# A minibinder against a DUF4287 domain-containing protein

The starting design is a 92-residue minibinder with four strands and a helix, set against a DUF4287 domain-containing protein from Alphaproteobacteria. Its first strand runs alongside the target's long N-terminal loop, while its middle strands and helix meet the target's helices.

Target sequence: MFAPPCDRIGNYAENRFDHGMTDAPIKGPASYFPSIEKKYGRPIADWQGIVRAHYPAKHMELVAILKSEHGLGHGHANAIVAHALAEDKV

Starting binder sequence: SNNNKKNRPKYKLNVRVTEITKDKKGYLIIKVEGISEGEEDDGERITVPFTEEITTDKKTLSEKEITKHIKDYFDKKADEAGINYDTTVTFA

Here is the predicted structure of the unmutated complex.
């Protein structure tokens, strides 16, 4: 019996690379919401409504929509989308 | 002057491959956890975690090919969003 080459993924079995992935030092996206509301003059709920109206579009596409339609900065749009997706478990 | 930042904002992506599965036809699906870090035009530093599921049309790929596919994927997404990504890929 011969083992398949170790450097190919998909030839033998599905792979998991999942050691130590927990506990990354990640600020929650909601921490940016006060500055977002101040900068754009709208409550976060308005932005989240726009995000939800574009489901099933995925994360990066939703970010692009907020940027192109409403002129949000990339990081701010990203924070809004990340929070909405996590809240909706999509 | 300050024109060295002309054109597009730059964001750093740290992307970790967490799982590789196959779709119904045997094509690889790459699951990643990522952190996007960059500076807004008002100087606020933004760090946002995300997850992404990246499809392929390949049934096998080496780690180098997966890395290139992920970088190409995010480069395409950056272009669509009018920014630049500096993407680092690791395998957890």

All structures and binding outcomes described here are computed, and none has been measured. Each step mutates the template, meaning the best binder so far.

## The middle strands and the loop after the helix

Step 1. Binder Glu40, on strand 2, lies against target Gly73, Gly75 and His76, hydrogen bonding to His76 and the Gly75 backbone. What does E40V do?

Prediction: A large loss is expected. The variant cannot be placed reliably on the target, so its contacts are unknown. Valine cannot make glutamate's side-chain hydrogen bonds, which may anchor the binder at the start of this target helix.

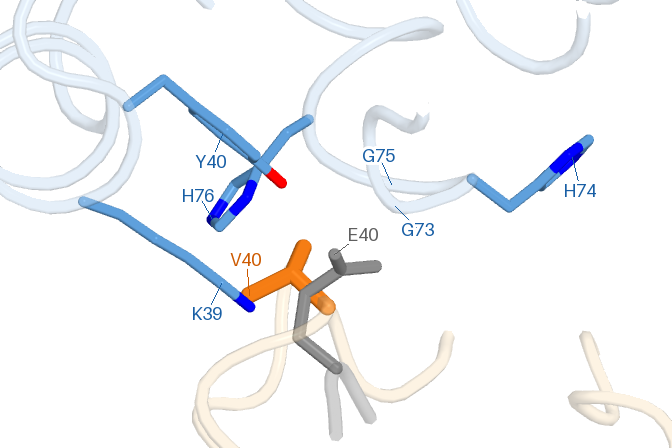
E40V, overlaid on the earlier pose near target Lys39, Tyr40 and Gly73 to His76, with the old side chain gray, the new one orange and target residues blue. These views use one predicted model apiece and draw its polar contacts as dashes; the discussion ignores those that don't recur across predictions.

Step 2. In the loop after the binder's helix, Ile83 rests on target His74. How does I83V fare?

Prediction: The modelled interface improves, and I83V enters the template. Valine keeps the contact, and binder Tyr85 now also leans on His74. Binder Glu40 bonds to the backbone of target His76 instead of its side chain. The smaller residue may let its neighbours settle closer.

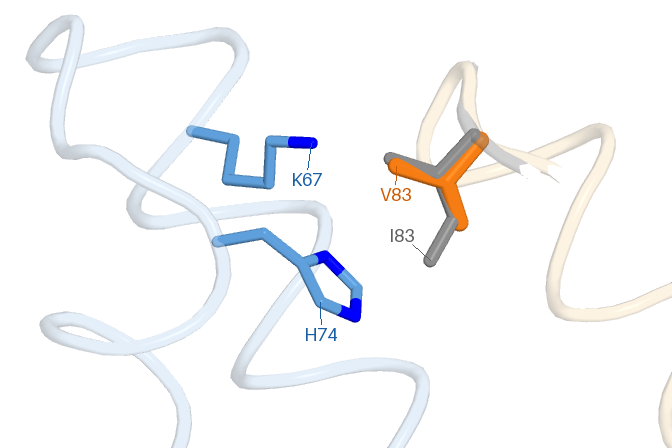
I83V beside target Lys67 and His74.

Step 3. Binder Ile35 touches target Met21, and binder Val48 sits against target Asn78 and Ala79. What follows from I35E with V48T?

Prediction: The pair is expected to hurt. The binder shifts, and Glu35 finds no lasting partner. Thr48 keeps valine's contacts, reaches target Tyr32 and hydrogen bonds to Asn78. Polar groups may be costly on these partly nonpolar surfaces, though neither mutation can be blamed alone.

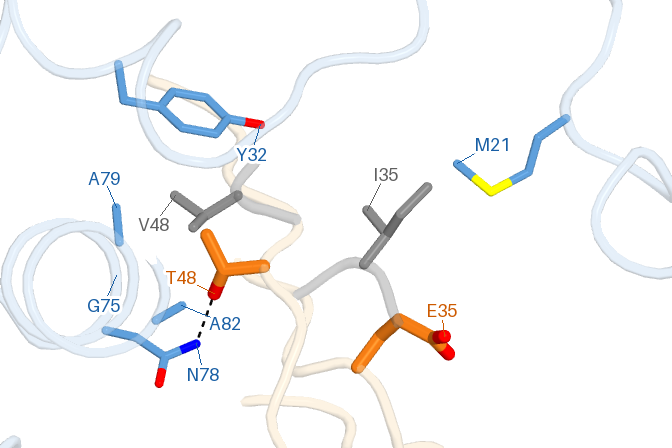
V48T and I35E with target Met21, Tyr32, Asn78 and Ala79.

Step 4. Thr51, on binder strand 3, only grazes target His59. What is the effect of T51Y?

Prediction: The mutation is predicted to be neutral and is not kept. Tyrosine also just brushes His59, so the ring apparently finds little to cover.

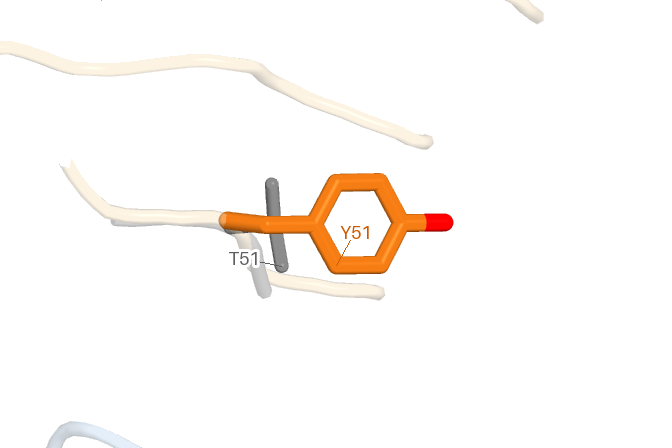
T51Y, with no target residue near enough to draw.

## The loop before the helix and the binder's sheet

Step 5. Binder Arg16 touches target His19 and Met21 and hydrogen bonds to the Phe17 backbone. Binder Leu61 pairs backbone to backbone with target Ile9. What happens with R16H and L61N?

Prediction: The modelled interface deteriorates. The pose moves, neither new residue holds a contact, and binder Glu40 loses bonds to the target backbone. Histidine may lack the reach of arginine, but this step does not separate the mutations.

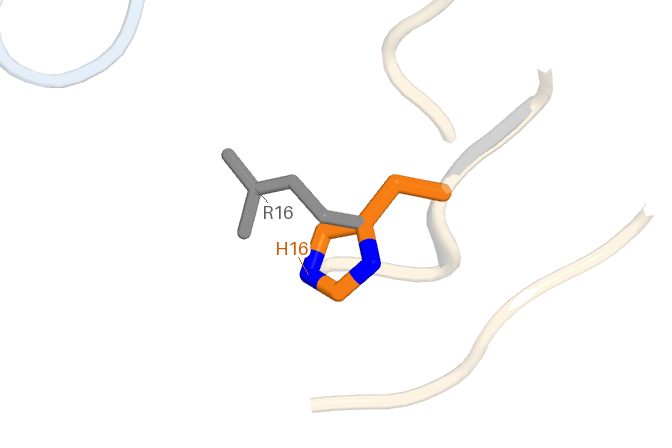
R16H, with the old binder overlaid on the new pose and no target residue within drawing range.

Step 6. Binder Leu61 has its backbone bond to target Ile9, while Glu63, on the binder's helix, skims target Asp7 and Ile9. How do L61S and E63Q compare with the template?

Prediction: No clear gain or loss is expected, and the template stands. The binder shifts, leaving both new residues without steady partners. The Ile9 backbone bond seems dispensable, which points tentatively to R16H in step 5.

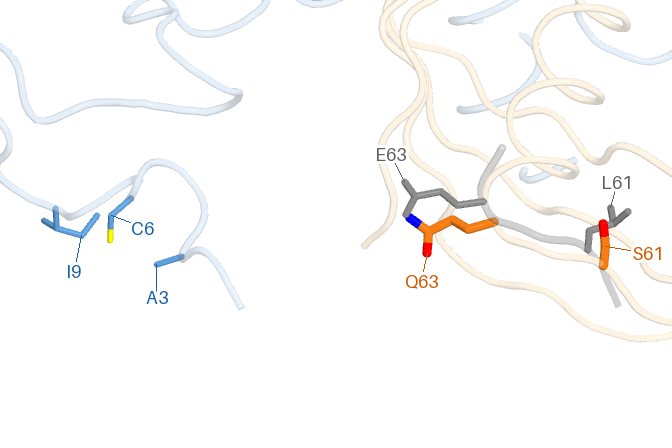
L61S and E63Q near target Ala3, Cys6 and Ile9.

Step 7. Ser36, on binder strand 2, hardly reaches target Asn78. What comes of S36E?

Prediction: The result is a large predicted loss. Glu36 hydrogen bonds to target His74 and Asn78, but binder Ile46 comes away from target His76. Fitting a longer, charged side chain here may cost more than the new bonds repay.

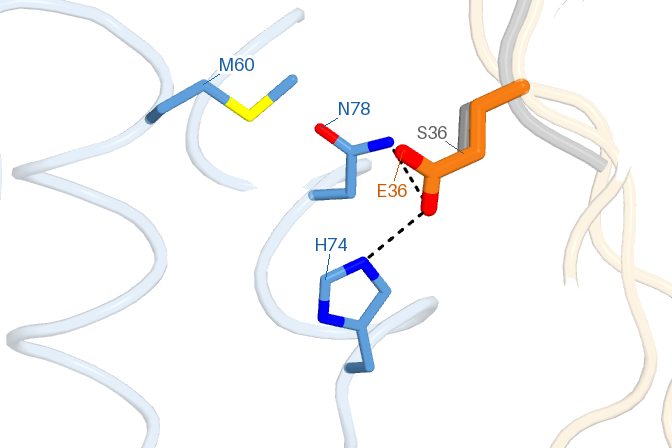
S36E among target Met60, His74 and Asn78.

Step 8. Binder Ser36 lies at the fringe of target Asn78, and binder Glu52 rests on target Met60. What about S36Q with E52S?

Prediction: This combination is predicted to be deleterious. Gln36 bonds to target His74 and Asn78, Ser52 has no stable contact, and the pose changes. Binder Ile46 again leaves target His76, suggesting that a long residue at 36 disturbs packing even when uncharged. E52S may also contribute.

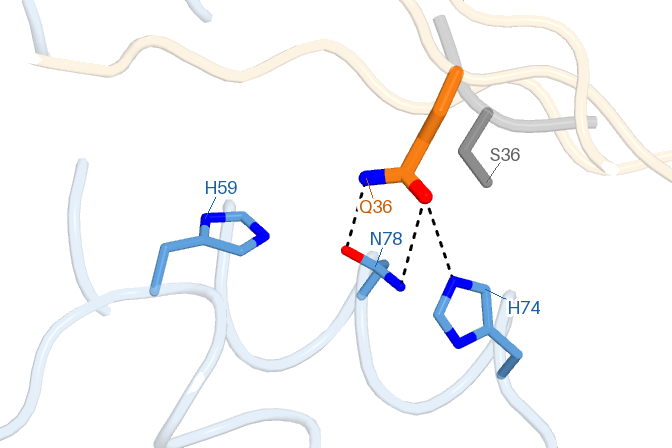
S36Q with target His59, His74 and Asn78.

Step 9. Binder Leu61 meets target Ile9 through its backbone. Does L61I, which moves the side chain's branch point, matter?

Prediction: The modelled interface is about as good as before, and leucine stays. The binder shifts, losing that backbone bond and the contacts of its Thr60 with target Arg8. As in step 6, this loop's grip appears to count for little.

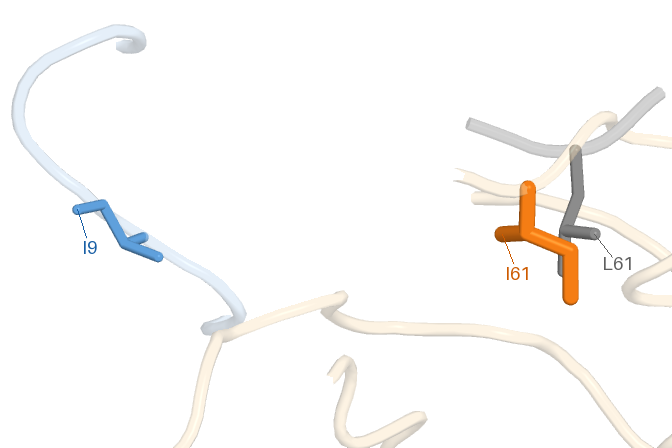
L61I next to target Ile9.

Step 10. Binder Pro49 lies on target Ile26. Binder Tyr85 contacts target Met60 and His74, with a hydrogen bond to the latter. What do P49M and Y85F bring?

Prediction: Together they are expected to be neutral, and neither is carried forward. Met49 still touches Ile26, and Phe85 keeps the ring's contacts without the hydrogen bond. The ring probably matters more than its hydroxyl.

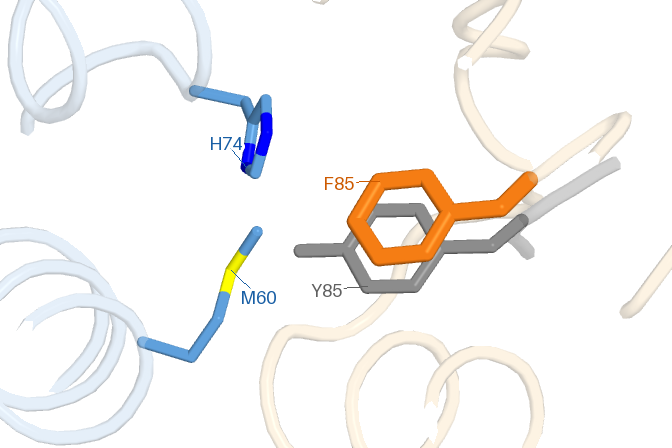
Y85F against target Met60 and His74.

## The binder's helix, C-terminus and strands

Step 11. Ala81, on the binder's helix, hydrogen bonds through its backbone to target Lys67. The binder's terminal Ala92 scarcely meets target Phe17. How does the design respond to A81M and A92Q?

Prediction: There is a predicted gain, and both mutations join the template. Met81 keeps the bond and spreads across target Val63, Ala64, Lys67 and His74, while Gln92 only brushes target Asp18 and His19. Methionine's added nonpolar packing is the likelier cause, although this step does not isolate it.

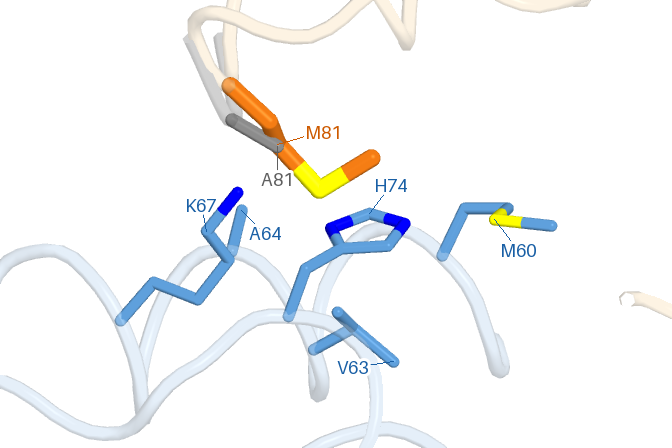
A81M with target Met60, Val63, Ala64, Lys67 and His74.

Step 12. Binder Ile35 leans on target Met21. What does removing a methyl group with I35V do?

Prediction: It is expected neither to help nor to hurt, so isoleucine remains. Valine still reaches Met21, suggesting that either branched hydrophobic residue serves.

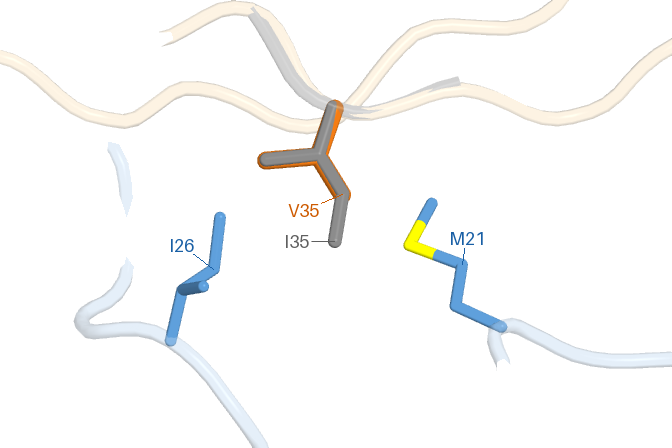
I35V near target Met21 and Ile26.

Step 13. Val48, on binder strand 3, lies against Asn78 and Ala79 of a target helix. What is the outcome of V48F?

Prediction: The modelled interface deteriorates sharply. Phe48 retains only Asn78. Binder Phe50 loses target His59 and Met60, and binder Glu52 also leaves Met60. The ring is probably too bulky for the site and lifts the strand away.

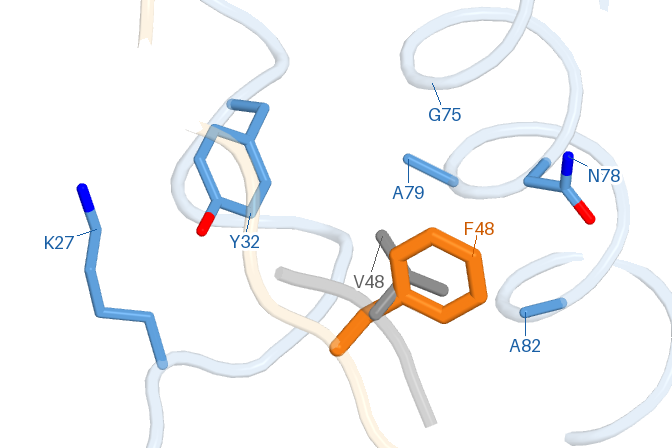
V48F amid target Tyr32, Gly75, Asn78, Ala79 and Ala82.

Step 14. Further along that strand, binder Glu52 touches target Met60. What happens when E52K reverses its charge?

Prediction: The mutation is predicted to be strongly deleterious. Lys52 holds no contact and the binder moves, separating its Val17 from target Phe17 and its Glu19 from target Arg16. Repulsion from nearby target Lys58 is possible, but the contacts do not establish a cause.

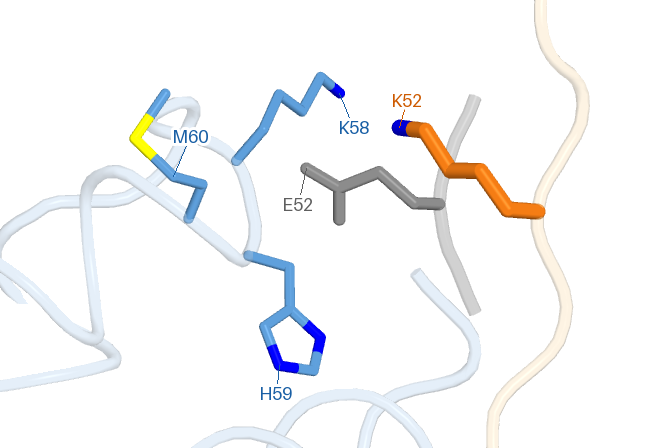
E52K beside target Lys58, His59 and Met60.

Step 15. Binder Ile35 contacts target Met21. Binder Glu40 sits against target Gly73, Gly75 and His76, bonding to the backbone of Gly75 and His76. How do I35V and E40R fare together?

Prediction: They are expected to hurt badly. The pose changes, and neither new residue keeps a steady partner. I35V alone is neutral in step 12, which implicates E40R. Backbone NH groups at the start of a helix suit a negatively charged acceptor, which would explain why neither arginine nor valine substitutes.

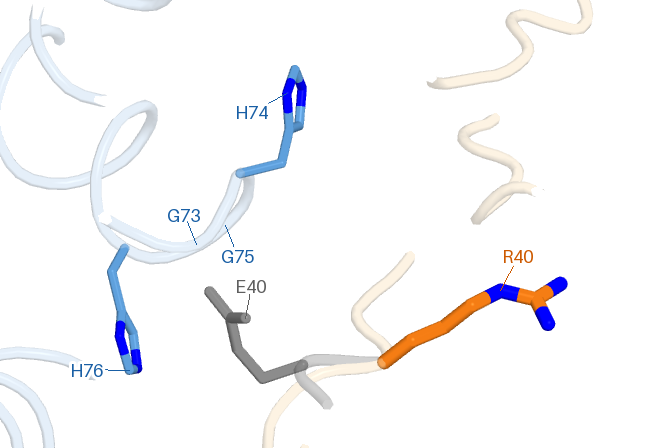
E40R with target Gly73, His74, Gly75 and His76.

## Along the target's N-terminal loop and around its His74

Step 16. Binder Ile20 touches target Ile9 and Phe17 and pairs with the Asn15 backbone. Binder Pro49 rests on target Ile26. What results from I20V and P49N?

Prediction: The modelled interface holds level, and the template is unchanged. Both new residues keep these contacts, although binder Ile35 leaves target Met21. Valine seems sufficient at 20, and position 49 appears to accept varied chemistry.

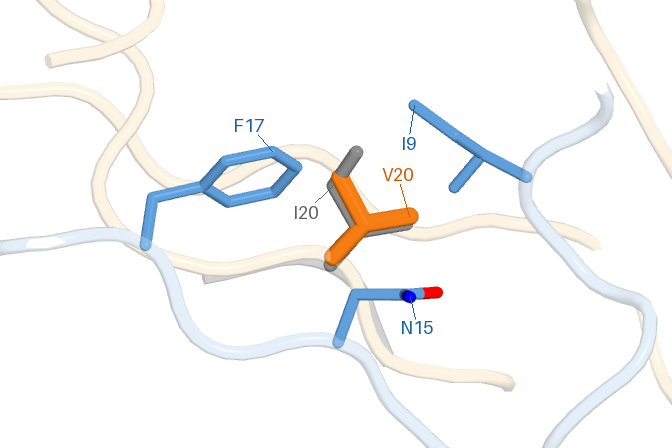
I20V alongside target Ile9, Asn15 and Phe17.

Step 17. Binder Gly34 has only a glancing contact with target Met21, while binder Glu52 lies on target Met60. What do G34F and E52G do?

Prediction: A large predicted loss follows. Phe34 still only grazes Met21, and Gly52 has no stable partner. The binder shifts, losing strand 1 contacts with target Arg16 and Phe17, as in step 14. That resemblance suggests removing Glu52 unsettles the pose, though the bulk of Phe34 could share the blame.

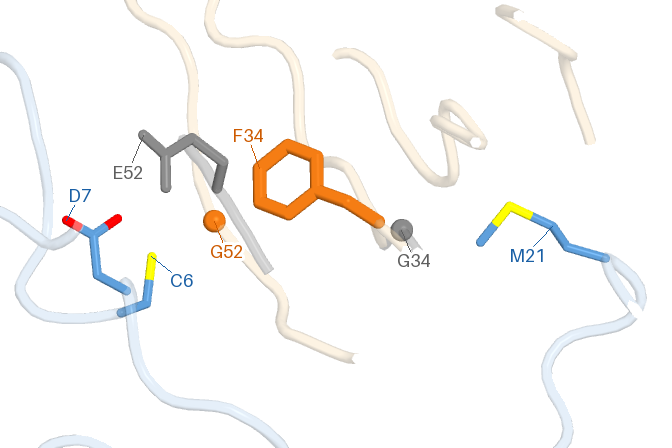
E52G and G34F, with the old binder overlaid on the new pose, near target Cys6, Asp7 and Met21.

Step 18. Binder Tyr11 covers target His74 and Gly75 and hydrogen bonds to the Gly75 backbone. Binder Gly34 skims target Met21. What is the effect of Y11W with G34A?

Prediction: The pair is predicted to be beneficial and enters the template. Trp11 covers the same residues without the hydrogen bond, and Ala34 remains marginal to Met21. Binder Asp42 gains a salt bridge to target Lys39. Binder Glu52 leaves target Met60, so that contact alone is unlikely to explain the earlier losses. A broader ring or a stiffer strand might help, but the mutations' shares are unknown.

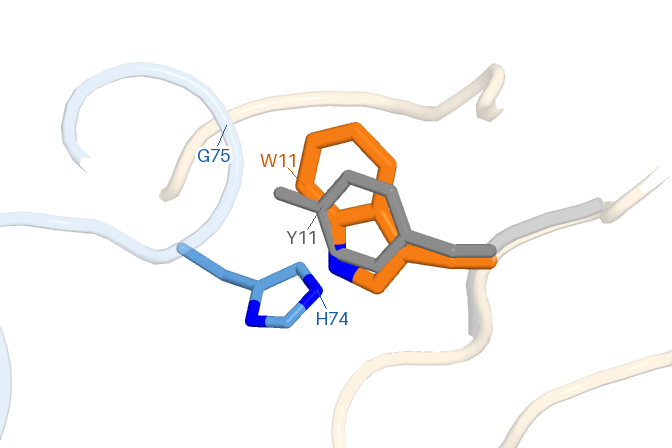
Y11W against target His74 and Gly75.

Step 19. Binder Gln92 lightly brushes target Asp18. What happens when Q92A restores the original residue?

Prediction: The reversal is expected to be neutral, and glutamine stays. Ala92 has no steady contact, and a shift in pose costs strand 1 contacts with target Ile9 and Phe17. Why these losses are tolerated is unclear. The result supports Met81 as the source of the predicted gain in step 11.

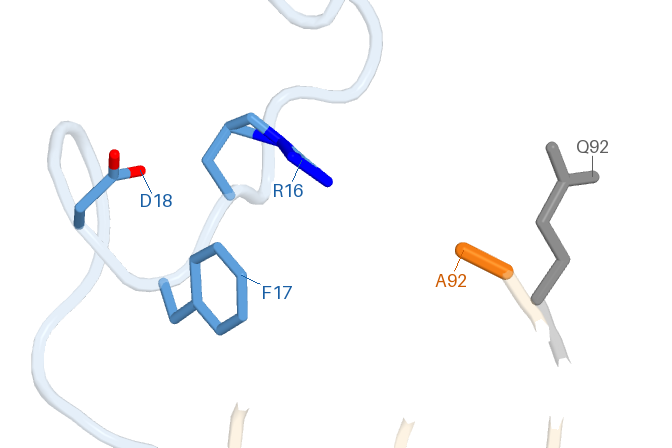
Q92A near target Arg16, Phe17 and Asp18.

## The whole interface

The best design is the template from step 18, carrying Y11W, G34A, A81M, I83V and A92Q. It shows a large predicted gain over the start, and its interface is modelled with confidence.

Final binder sequence: SNNNKKNRPKWKLNVRVTEITKDKKGYLIIKVEAISEGEEDDGERITVPFTEEITTDKKTLSEKEITKHIKDYFDKKADEMGVNYDTTVTFQ

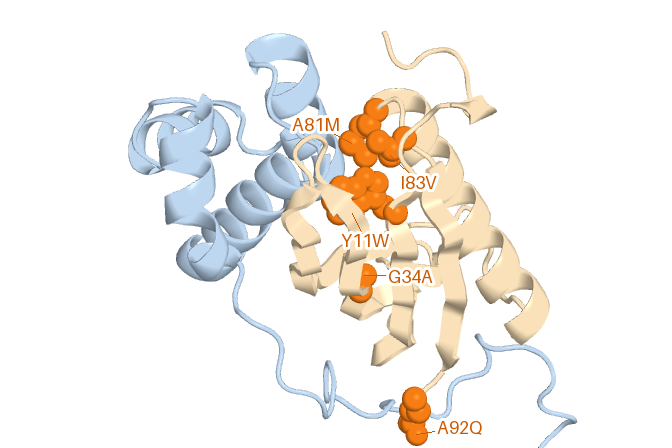
The final complex, with the target pale blue, the binder pale orange and side chains that differ from the start as orange spheres.

The predictions favor a binder that surrounds target His74 with well-fitted nonpolar groups: methionine at 81, reaching toward target Val63 and Ala64, valine at 83, and aromatic rings at 11 and 85. Tryptophan at 11 is supported only together with alanine at 34. They also favor glutamate at 40 to cap the target helix, compact valine at 48, small serine at 36, glutamate at 52 and isoleucine or valine at 35. Arginine at 16 is a less certain preference.

Binder positions 20, 49, 51, 61, 63 and 92 appear to allow some variation. The predictions argue against removing the carboxylate at 40, placing a bulky ring at 48, reversing the charge at 52, or putting a long polar residue at 36, even one that adds hydrogen bonds.